The target was a bacterial zinc-ribbon domain-containing protein. Its binding site consisted mostly of loops and short helical stretches from the middle of the chain and the C-terminal end.

Target sequence: MRTPAGTECRHYYEDFNRGRQTQECRLIKANTRSLPWTPPLCAKCRVPDVLRANGSPHLRLELTVRKRFGLFTALELTGYCGRHGRPVPDLMRGCEACAAED

Starting antibody Fv: VH: QVQLVQSGAEVKKPGSSVKVSCKASGGNFNLYAISWVRQAPGQGLEYLGYINLYYDVARYNQKFKGRVTITADKSTSTAYMELSSLRSEDTAVYYCARNKTPTPSRLYLAYWGQGTMVTVSS VL: DVVMTQSPLSLPVTLGQPASISCRSSQSVLYSKGYTFLYWFQQRPGQSPRRLIYKASNRASGVPDRFSGSGSGTDFTLKISRVEAEDVGVYYCMQSLQFPYTFGQGTKLEIK

Computed backbone of the complex, before any changes:
Amino acid sequence: MRTPAGTECRHYYEDFNRGRQTQECRLIKANTRSLPWTPPLCAKCRVPDVLRANGSPHLRLELTVRKRFGLFTALELTGYCGRHGRPVPDLMRGCEACAAED
Amino acid sequence: QVQLVQSGAEVKKPGSSVKVSCKASGGNFNLYAISWVRQAPGQGLEYLGYINLYYDVARYNQKFKGRVTITADKSTSTAYMELSSLRSEDTAVYYCARNKTPTPSRLYLAYWGQGTMVTVSS
Amino acid sequence: DVVMTQSPLSLPVTLGQPASISCRSSQSVLYSKGYTFLYWFQQRPGQSPRRLIYKASNRASGVPDRFSGSGSGTDFTLKISRVEAEDVGVYYCMQSLQFPYTFGQGTKLEIK
């Protein structure tokens, strides 16, 4: 769905039917260690860019809302390759082992 | 096994648009990416962009800034490249290409279409 | 953008003799831990490009043993051990580490 920031994101969901006012990021919803998601956070989210550059069926993303210095809300994005069982430290480049395959 | 079949040649006037199709067969269309590459007569290869079919996102070479749109129809296993505001410099053969493995962000251009000649003349 | 520079741009070769084509990138195309996003393509007259080499040195399926790729970092070489008549065409290197992906200018291989 299109996010409040105007970008297309697979992980964004909204439902306003029958007076409901549901908006969520499903990556953050699945992450019980995260602080709550809010709609403005999509403006600084890297997930759409990572999926454009390195959108693999094997990419597993974890998105976390945290407080920094007690004041600032920040997004932390990490990734894991489900095919090769290893972290993806450079999300824009993707999984090294996937890149080694033909 | 893998086959990419493109639409036929086009003759266009400056300022118009062209939309080239690329029908893919062999494998699961939705797991791959379709790249677009062009070649002006007697010239080298130039990368236009791609569409990631798993996430339905496209990425464009900034050189073409808003003139190129890459889309797909998953129900027909067909990708499309549209180039608007055509100029004589856009006269080229346009190719689609696909990666071999389902890692679309690392596009190895393993399989190529036959090419589509687009001629822009007044 | 990463600029890919090929040398020579025109390469006349006698049948049965070796050929060597150089490709230099304006910045490293090495992905961490030794993987290199450098490819070679062959385009025979009137045909679509065909992938020859992936990851700098790996032959694609169906590519004859006389083709080999080597190099690292910014300097890469395609070699043909014995040129055959069917090898006539244009050869391109390409990098896919940094978007937009970019090709060399091409090297036209001709039989003398």

All structures and outcomes described here were computed, not measured. Residues were numbered sequentially along each chain. Each mutant was made from, and compared with, the best design so far, called the template.

## Mutant 1: heavy 54, light 30 and 97

Y to E at heavy position 54, with L to W at light positions 30 and 97, ranked lower than the template. Heavy Y54 had rested against target P57, and both leucines had grazed target R93. The mutant could not be placed reliably, and neither the lost ring nor the added bulk could be singled out.

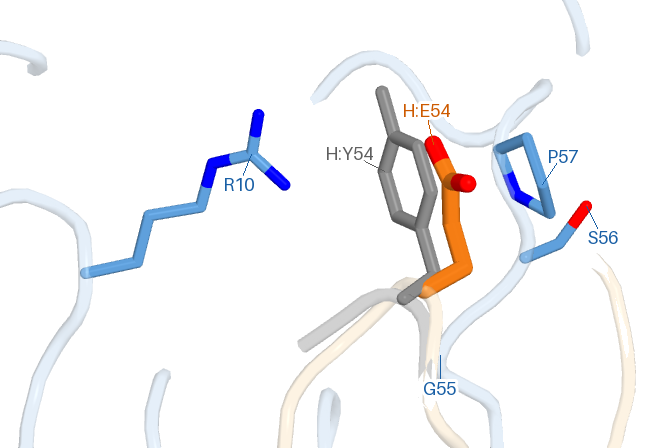
Y to E at heavy position 54, overlaid on the template pose (old side chain gray, new orange), with target R10, G55, S56 and P57 in blue. These views use one predicted model apiece and draw its polar contacts as dashes; the text counts only contacts that most of the models share.

## Mutant 2: heavy 106

R to G at heavy position 106 lowered predicted affinity. This CDR-H3 arginine had lain against target R93 and hydrogen-bonded to its backbone. Glycine has no side chain for either role, a plausible explanation, although the mutant's pose was uncertain.

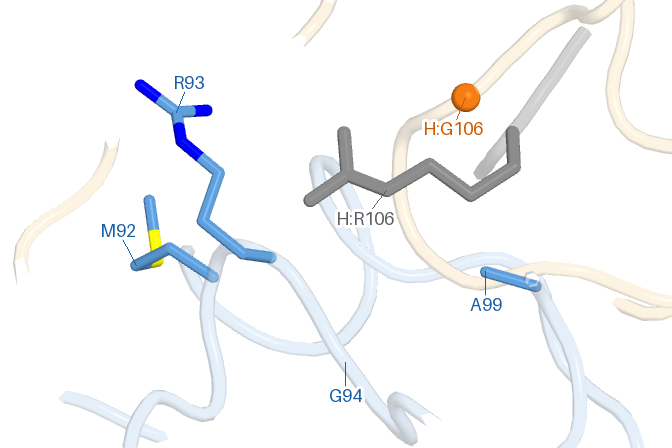
R to G at heavy position 106, with target M92, R93, G94 and A99.

## Mutant 3: heavy 100 and 102, light 33

K to R at heavy position 100, P to Y at heavy position 102 and K to G at light position 33 together scored below the template. Heavy K100 had formed a salt bridge with target D102, heavy P102 had brushed target P57 and H58, and light K33 had just reached target E96. No dependable pose emerged to reveal the cause.

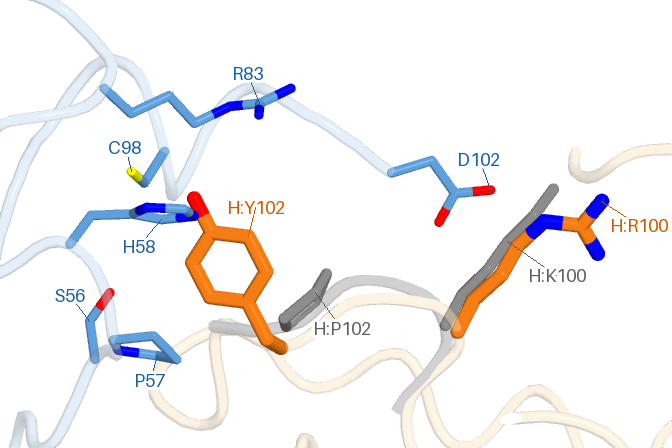
K to R at heavy position 100 and P to Y at 102, overlaid on the template pose, with target P57, H58 and D102.

## Mutant 4: heavy 101

With T to K at heavy position 101, the modelled interface deteriorated. The threonine had packed against target D102. Lysine might have complemented that acid but was perhaps too long; its contacts remained unresolved.

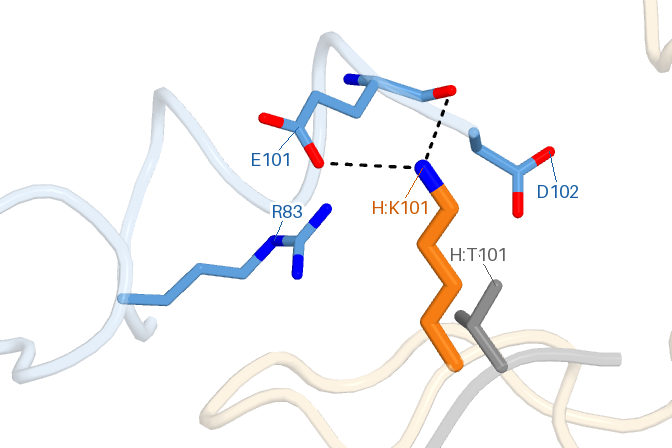
T to K at heavy position 101, with target R83, E101 and D102.

## Mutant 5: heavy 57

V to I at heavy position 57 ranked far higher and became the template. The CDR-H2 valine had packed against target R52, whereas isoleucine also reached target L51, suggesting better coverage of a nonpolar patch.

Other shifts may have contributed. Heavy R59 met target R52, and the heavy Y54 backbone hydrogen-bonded to target R10. Light K55 exchanged packing against target A100 for a bond to the target A99 backbone, while light Y35 lost contact with target E96.

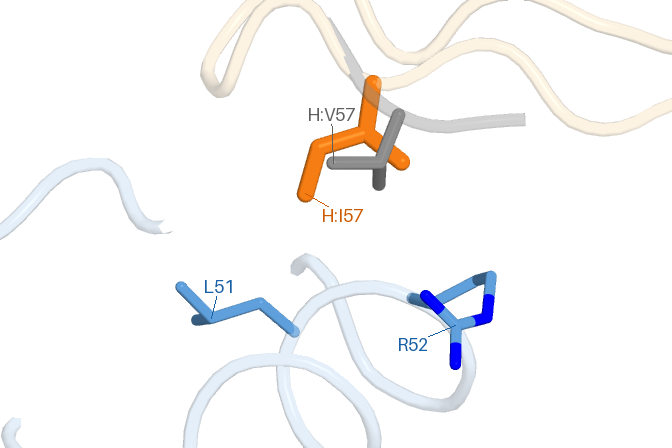
V to I at heavy position 57, with target L51 and R52.

## Mutant 6: light 35

Y to L at light position 35 improved the modelled interface and was carried forward. Both CDR-L1 side chains sat against target A100, so the contacts did not explain the gain. A compact aliphatic group may simply have suited this small helical residue better.

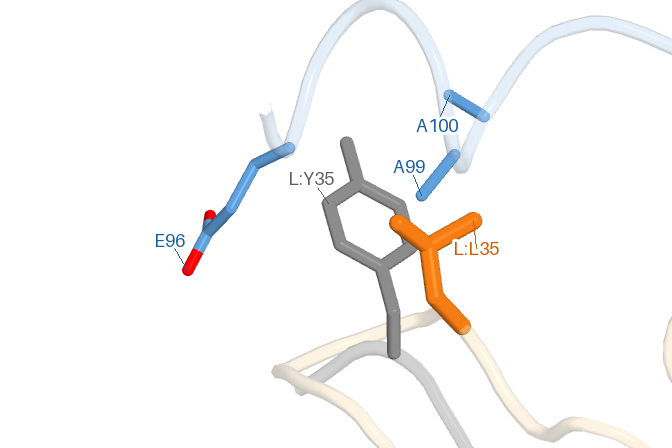
Y to L at light position 35, with target E96, A99 and A100.

## Mutant 7: heavy 52, 57 and 104

The heavy-chain replacements N to T at position 52, I to V at position 57 and P to G at position 104 scored above the template and were all kept. Heavy T52 packed against target G55, whose backbone the asparagine had hydrogen-bonded. The restored valine now reached both target L51 and R52, so isoleucine was not required for that coverage. Heavy G104 only skimmed target N54, S56 and P57, where proline had pressed against S56.

The heavy T103 backbone gained a hydrogen bond to target S56, and heavy Y55 moved its bond from the backbone of target S56 to that of L59. Heavy R59 reached target A53, while heavy Y108 stopped packing against target D102. A more flexible CDR-H3 may have helped, but no replacement could be credited alone.

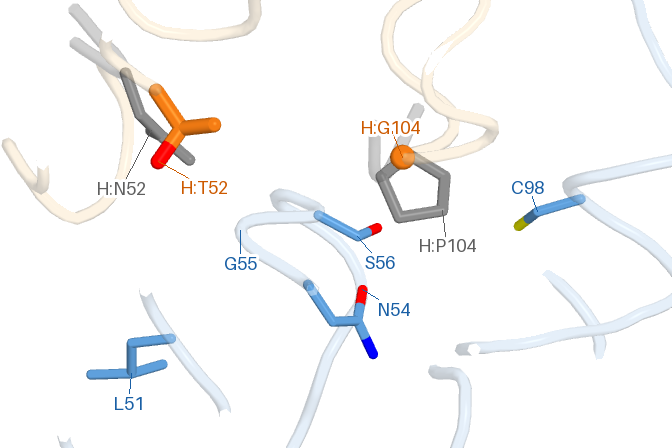
N to T at heavy position 52 and P to G at 104, with target N54, G55 and S56.

## Mutant 8: heavy 58

Predicted affinity was lower with A to D at heavy position 58. Both residues made only marginal contact with target R52, but neighbouring heavy R59 lost its packing against target A53. The new carboxylate may have drawn that heavy-chain arginine aside.

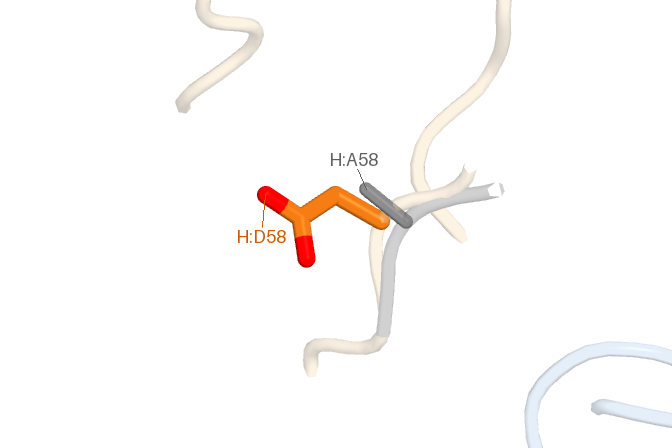
A to D at heavy position 58, with no target residue near enough to draw.

## Mutant 9: heavy 106

R to I at heavy position 106 ranked far lower. Isoleucine could not supply the side-chain hydrogen bond to the target R93 backbone, and no reliable binding geometry was found. Together with the glycine result, this suggested that the position needed a long hydrogen-bond donor rather than bulk alone.

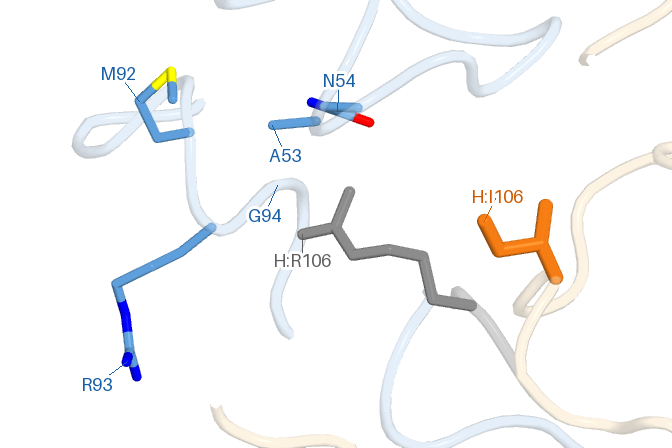
R to I at heavy position 106, overlaid on the template pose, with target M92, R93 and G94.

## Mutant 10: heavy 52 and 53, light 31

When T to N at heavy position 52, L to V at heavy position 53 and Y to F at light position 31 were combined, the modelled interface deteriorated. Heavy N52 regained its bond to the target G55 backbone, heavy position 53 still had no steady target contact, and light F31 lacked the hydroxyl bonds to the backbone of target R93 and G94. Heavy Y55 returned from target L59 to S56, and heavy V57 lost target L51. This partial reversal of the mutant 7 arrangement offered a possible explanation.

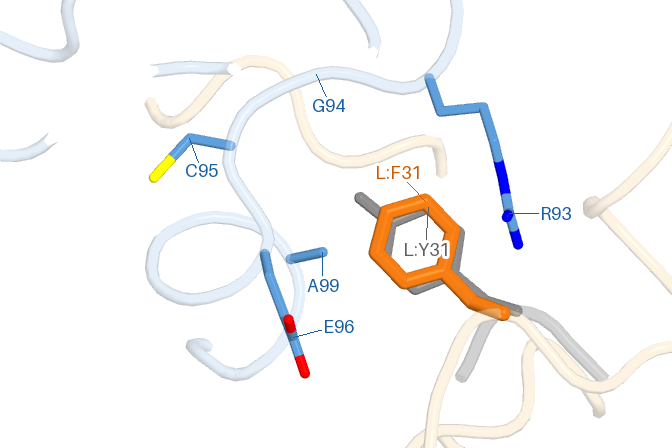
Y to F at light position 31, with target R93, G94, E96 and A99.

## Mutant 11: heavy 54

Y to H at heavy position 54 ranked about level with the template and was not adopted. Either ring lay against target P57, consistent with the tendency of aromatic faces to pack against proline.

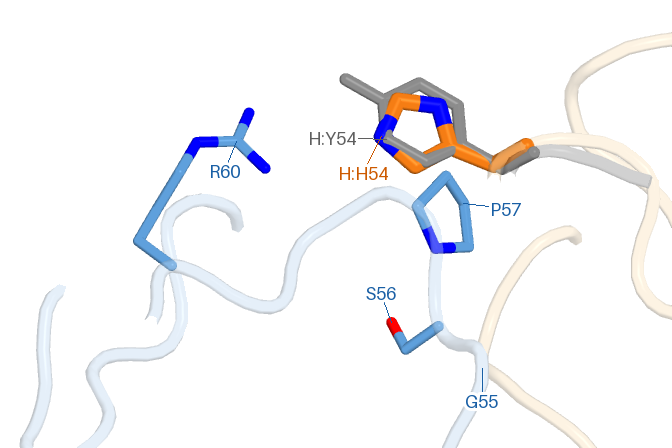
Y to H at heavy position 54, with target G55, S56, P57 and R60.

## Mutant 12: heavy 107

L to N at heavy position 107 left predicted affinity essentially unchanged, and leucine was retained. Asparagine preserved the packing against target D102 and added a hydrogen bond to it. The cost of removing water from the amide may have offset that bond.

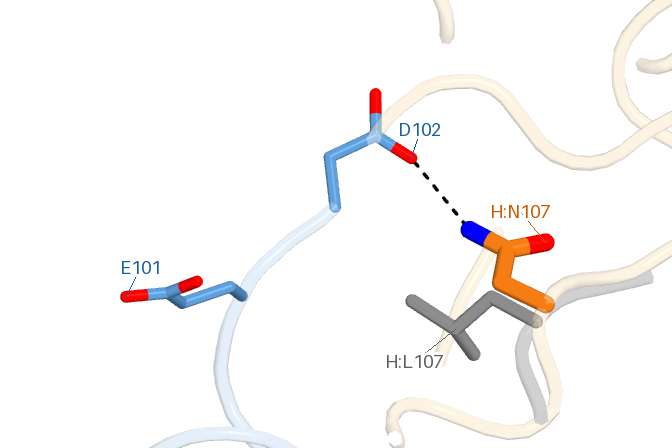
L to N at heavy position 107, with target E101 and D102.

## Mutant 13: light 32

S to R at light position 32 scored on a par with the template, which stayed in place. A salt bridge replaced the hydrogen bond to target E96, and heavy Y108 and light K55 gained contacts near the target's C terminus. These additions brought no evident benefit, perhaps because ordering a long side chain carries a cost.

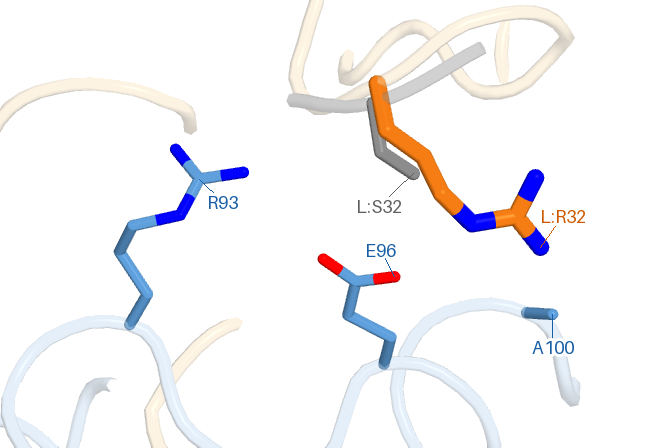
S to R at light position 32, with target R93, E96 and A100.

## Mutant 14: light 31

Y to F at light position 31, now alone, ranked about the same and was not carried forward. The ring still covered target R93, E96 and A99. The hydroxyl bonds disappeared, while heavy S105 gained a bond to the target A53 backbone. The hydroxyl thus appeared dispensable, pointing to the heavy-chain replacements, or the combination, as the cause of the decline in mutant 10.

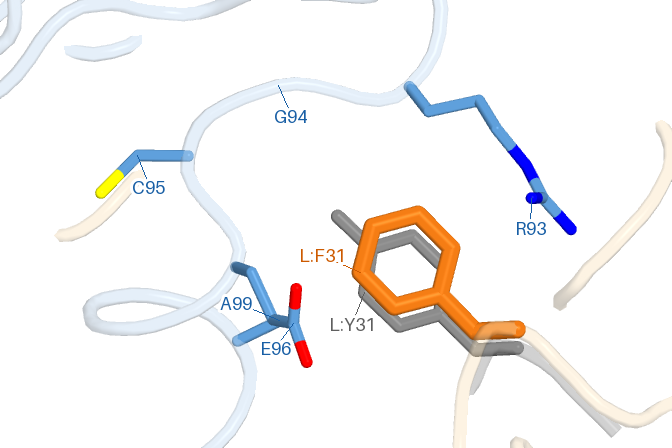
Y to F at light position 31, with target R93, G94, C95, E96 and A99.

## Mutant 15: heavy 104

G to A at heavy position 104 made little difference to predicted affinity, so glycine stayed. Faint contact with target G55 replaced that with target N54, S56 and P57. Heavy T101 gained packing against target D102, and heavy T103 lost its contacts with target S56 and E101, which therefore seemed inessential.

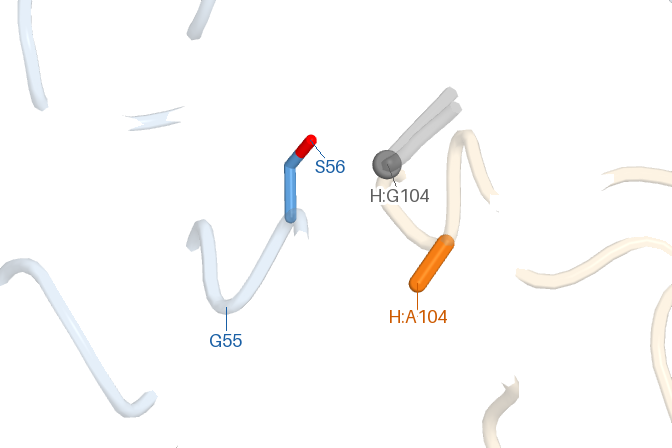
G to A at heavy position 104, with target G55 and S56.

## Final design and target preferences

Mutant 7 was the best design overall and ranked far higher than the start. It carried N to T at heavy position 52, P to G at heavy position 104 and Y to L at light position 35, and its interface was predicted with confidence.

Final sequence: VH: QVQLVQSGAEVKKPGSSVKVSCKASGGNFNLYAISWVRQAPGQGLEYLGYITLYYDVARYNQKFKGRVTITADKSTSTAYMELSSLRSEDTAVYYCARNKTPTGSRLYLAYWGQGTMVTVSS VL: DVVMTQSPLSLPVTLGQPASISCRSSQSVLYSKGLTFLYWFQQRPGQSPRRLIYKASNRASGVPDRFSGSGSGTDFTLKISRVEAEDVGVYYCMQSLQFPYTFGQGTKLEIK

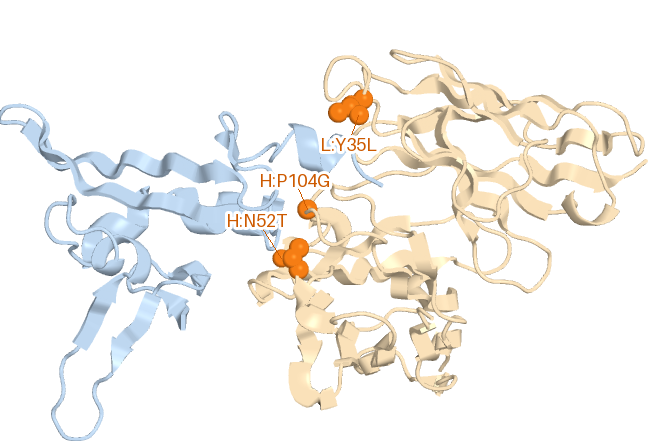
The final complex, with the target pale blue, the binder pale orange and side chains that differ from the start as orange spheres.

Along the target's central segment, the predictions favored an aliphatic residue at heavy 57 covering target L51 and R52, and a ring at heavy 54 against target P57. Threonine at heavy 52 and a small residue at heavy 104 were favored in combination.

Toward the target's C terminus, they favored arginine at heavy 106 bonding to the target R93 backbone, and leucine over tyrosine at light 35 against target A99 and A100. Either tyrosine or phenylalanine served at light 31. Heavy K100 and light R51 formed salt bridges with target D102, although neither was tested alone.

The predictions argued against glycine or isoleucine at heavy 106, lysine at heavy 101 and aspartate at heavy 58. New polar contacts with target E96 or D102 did not by themselves raise predicted affinity.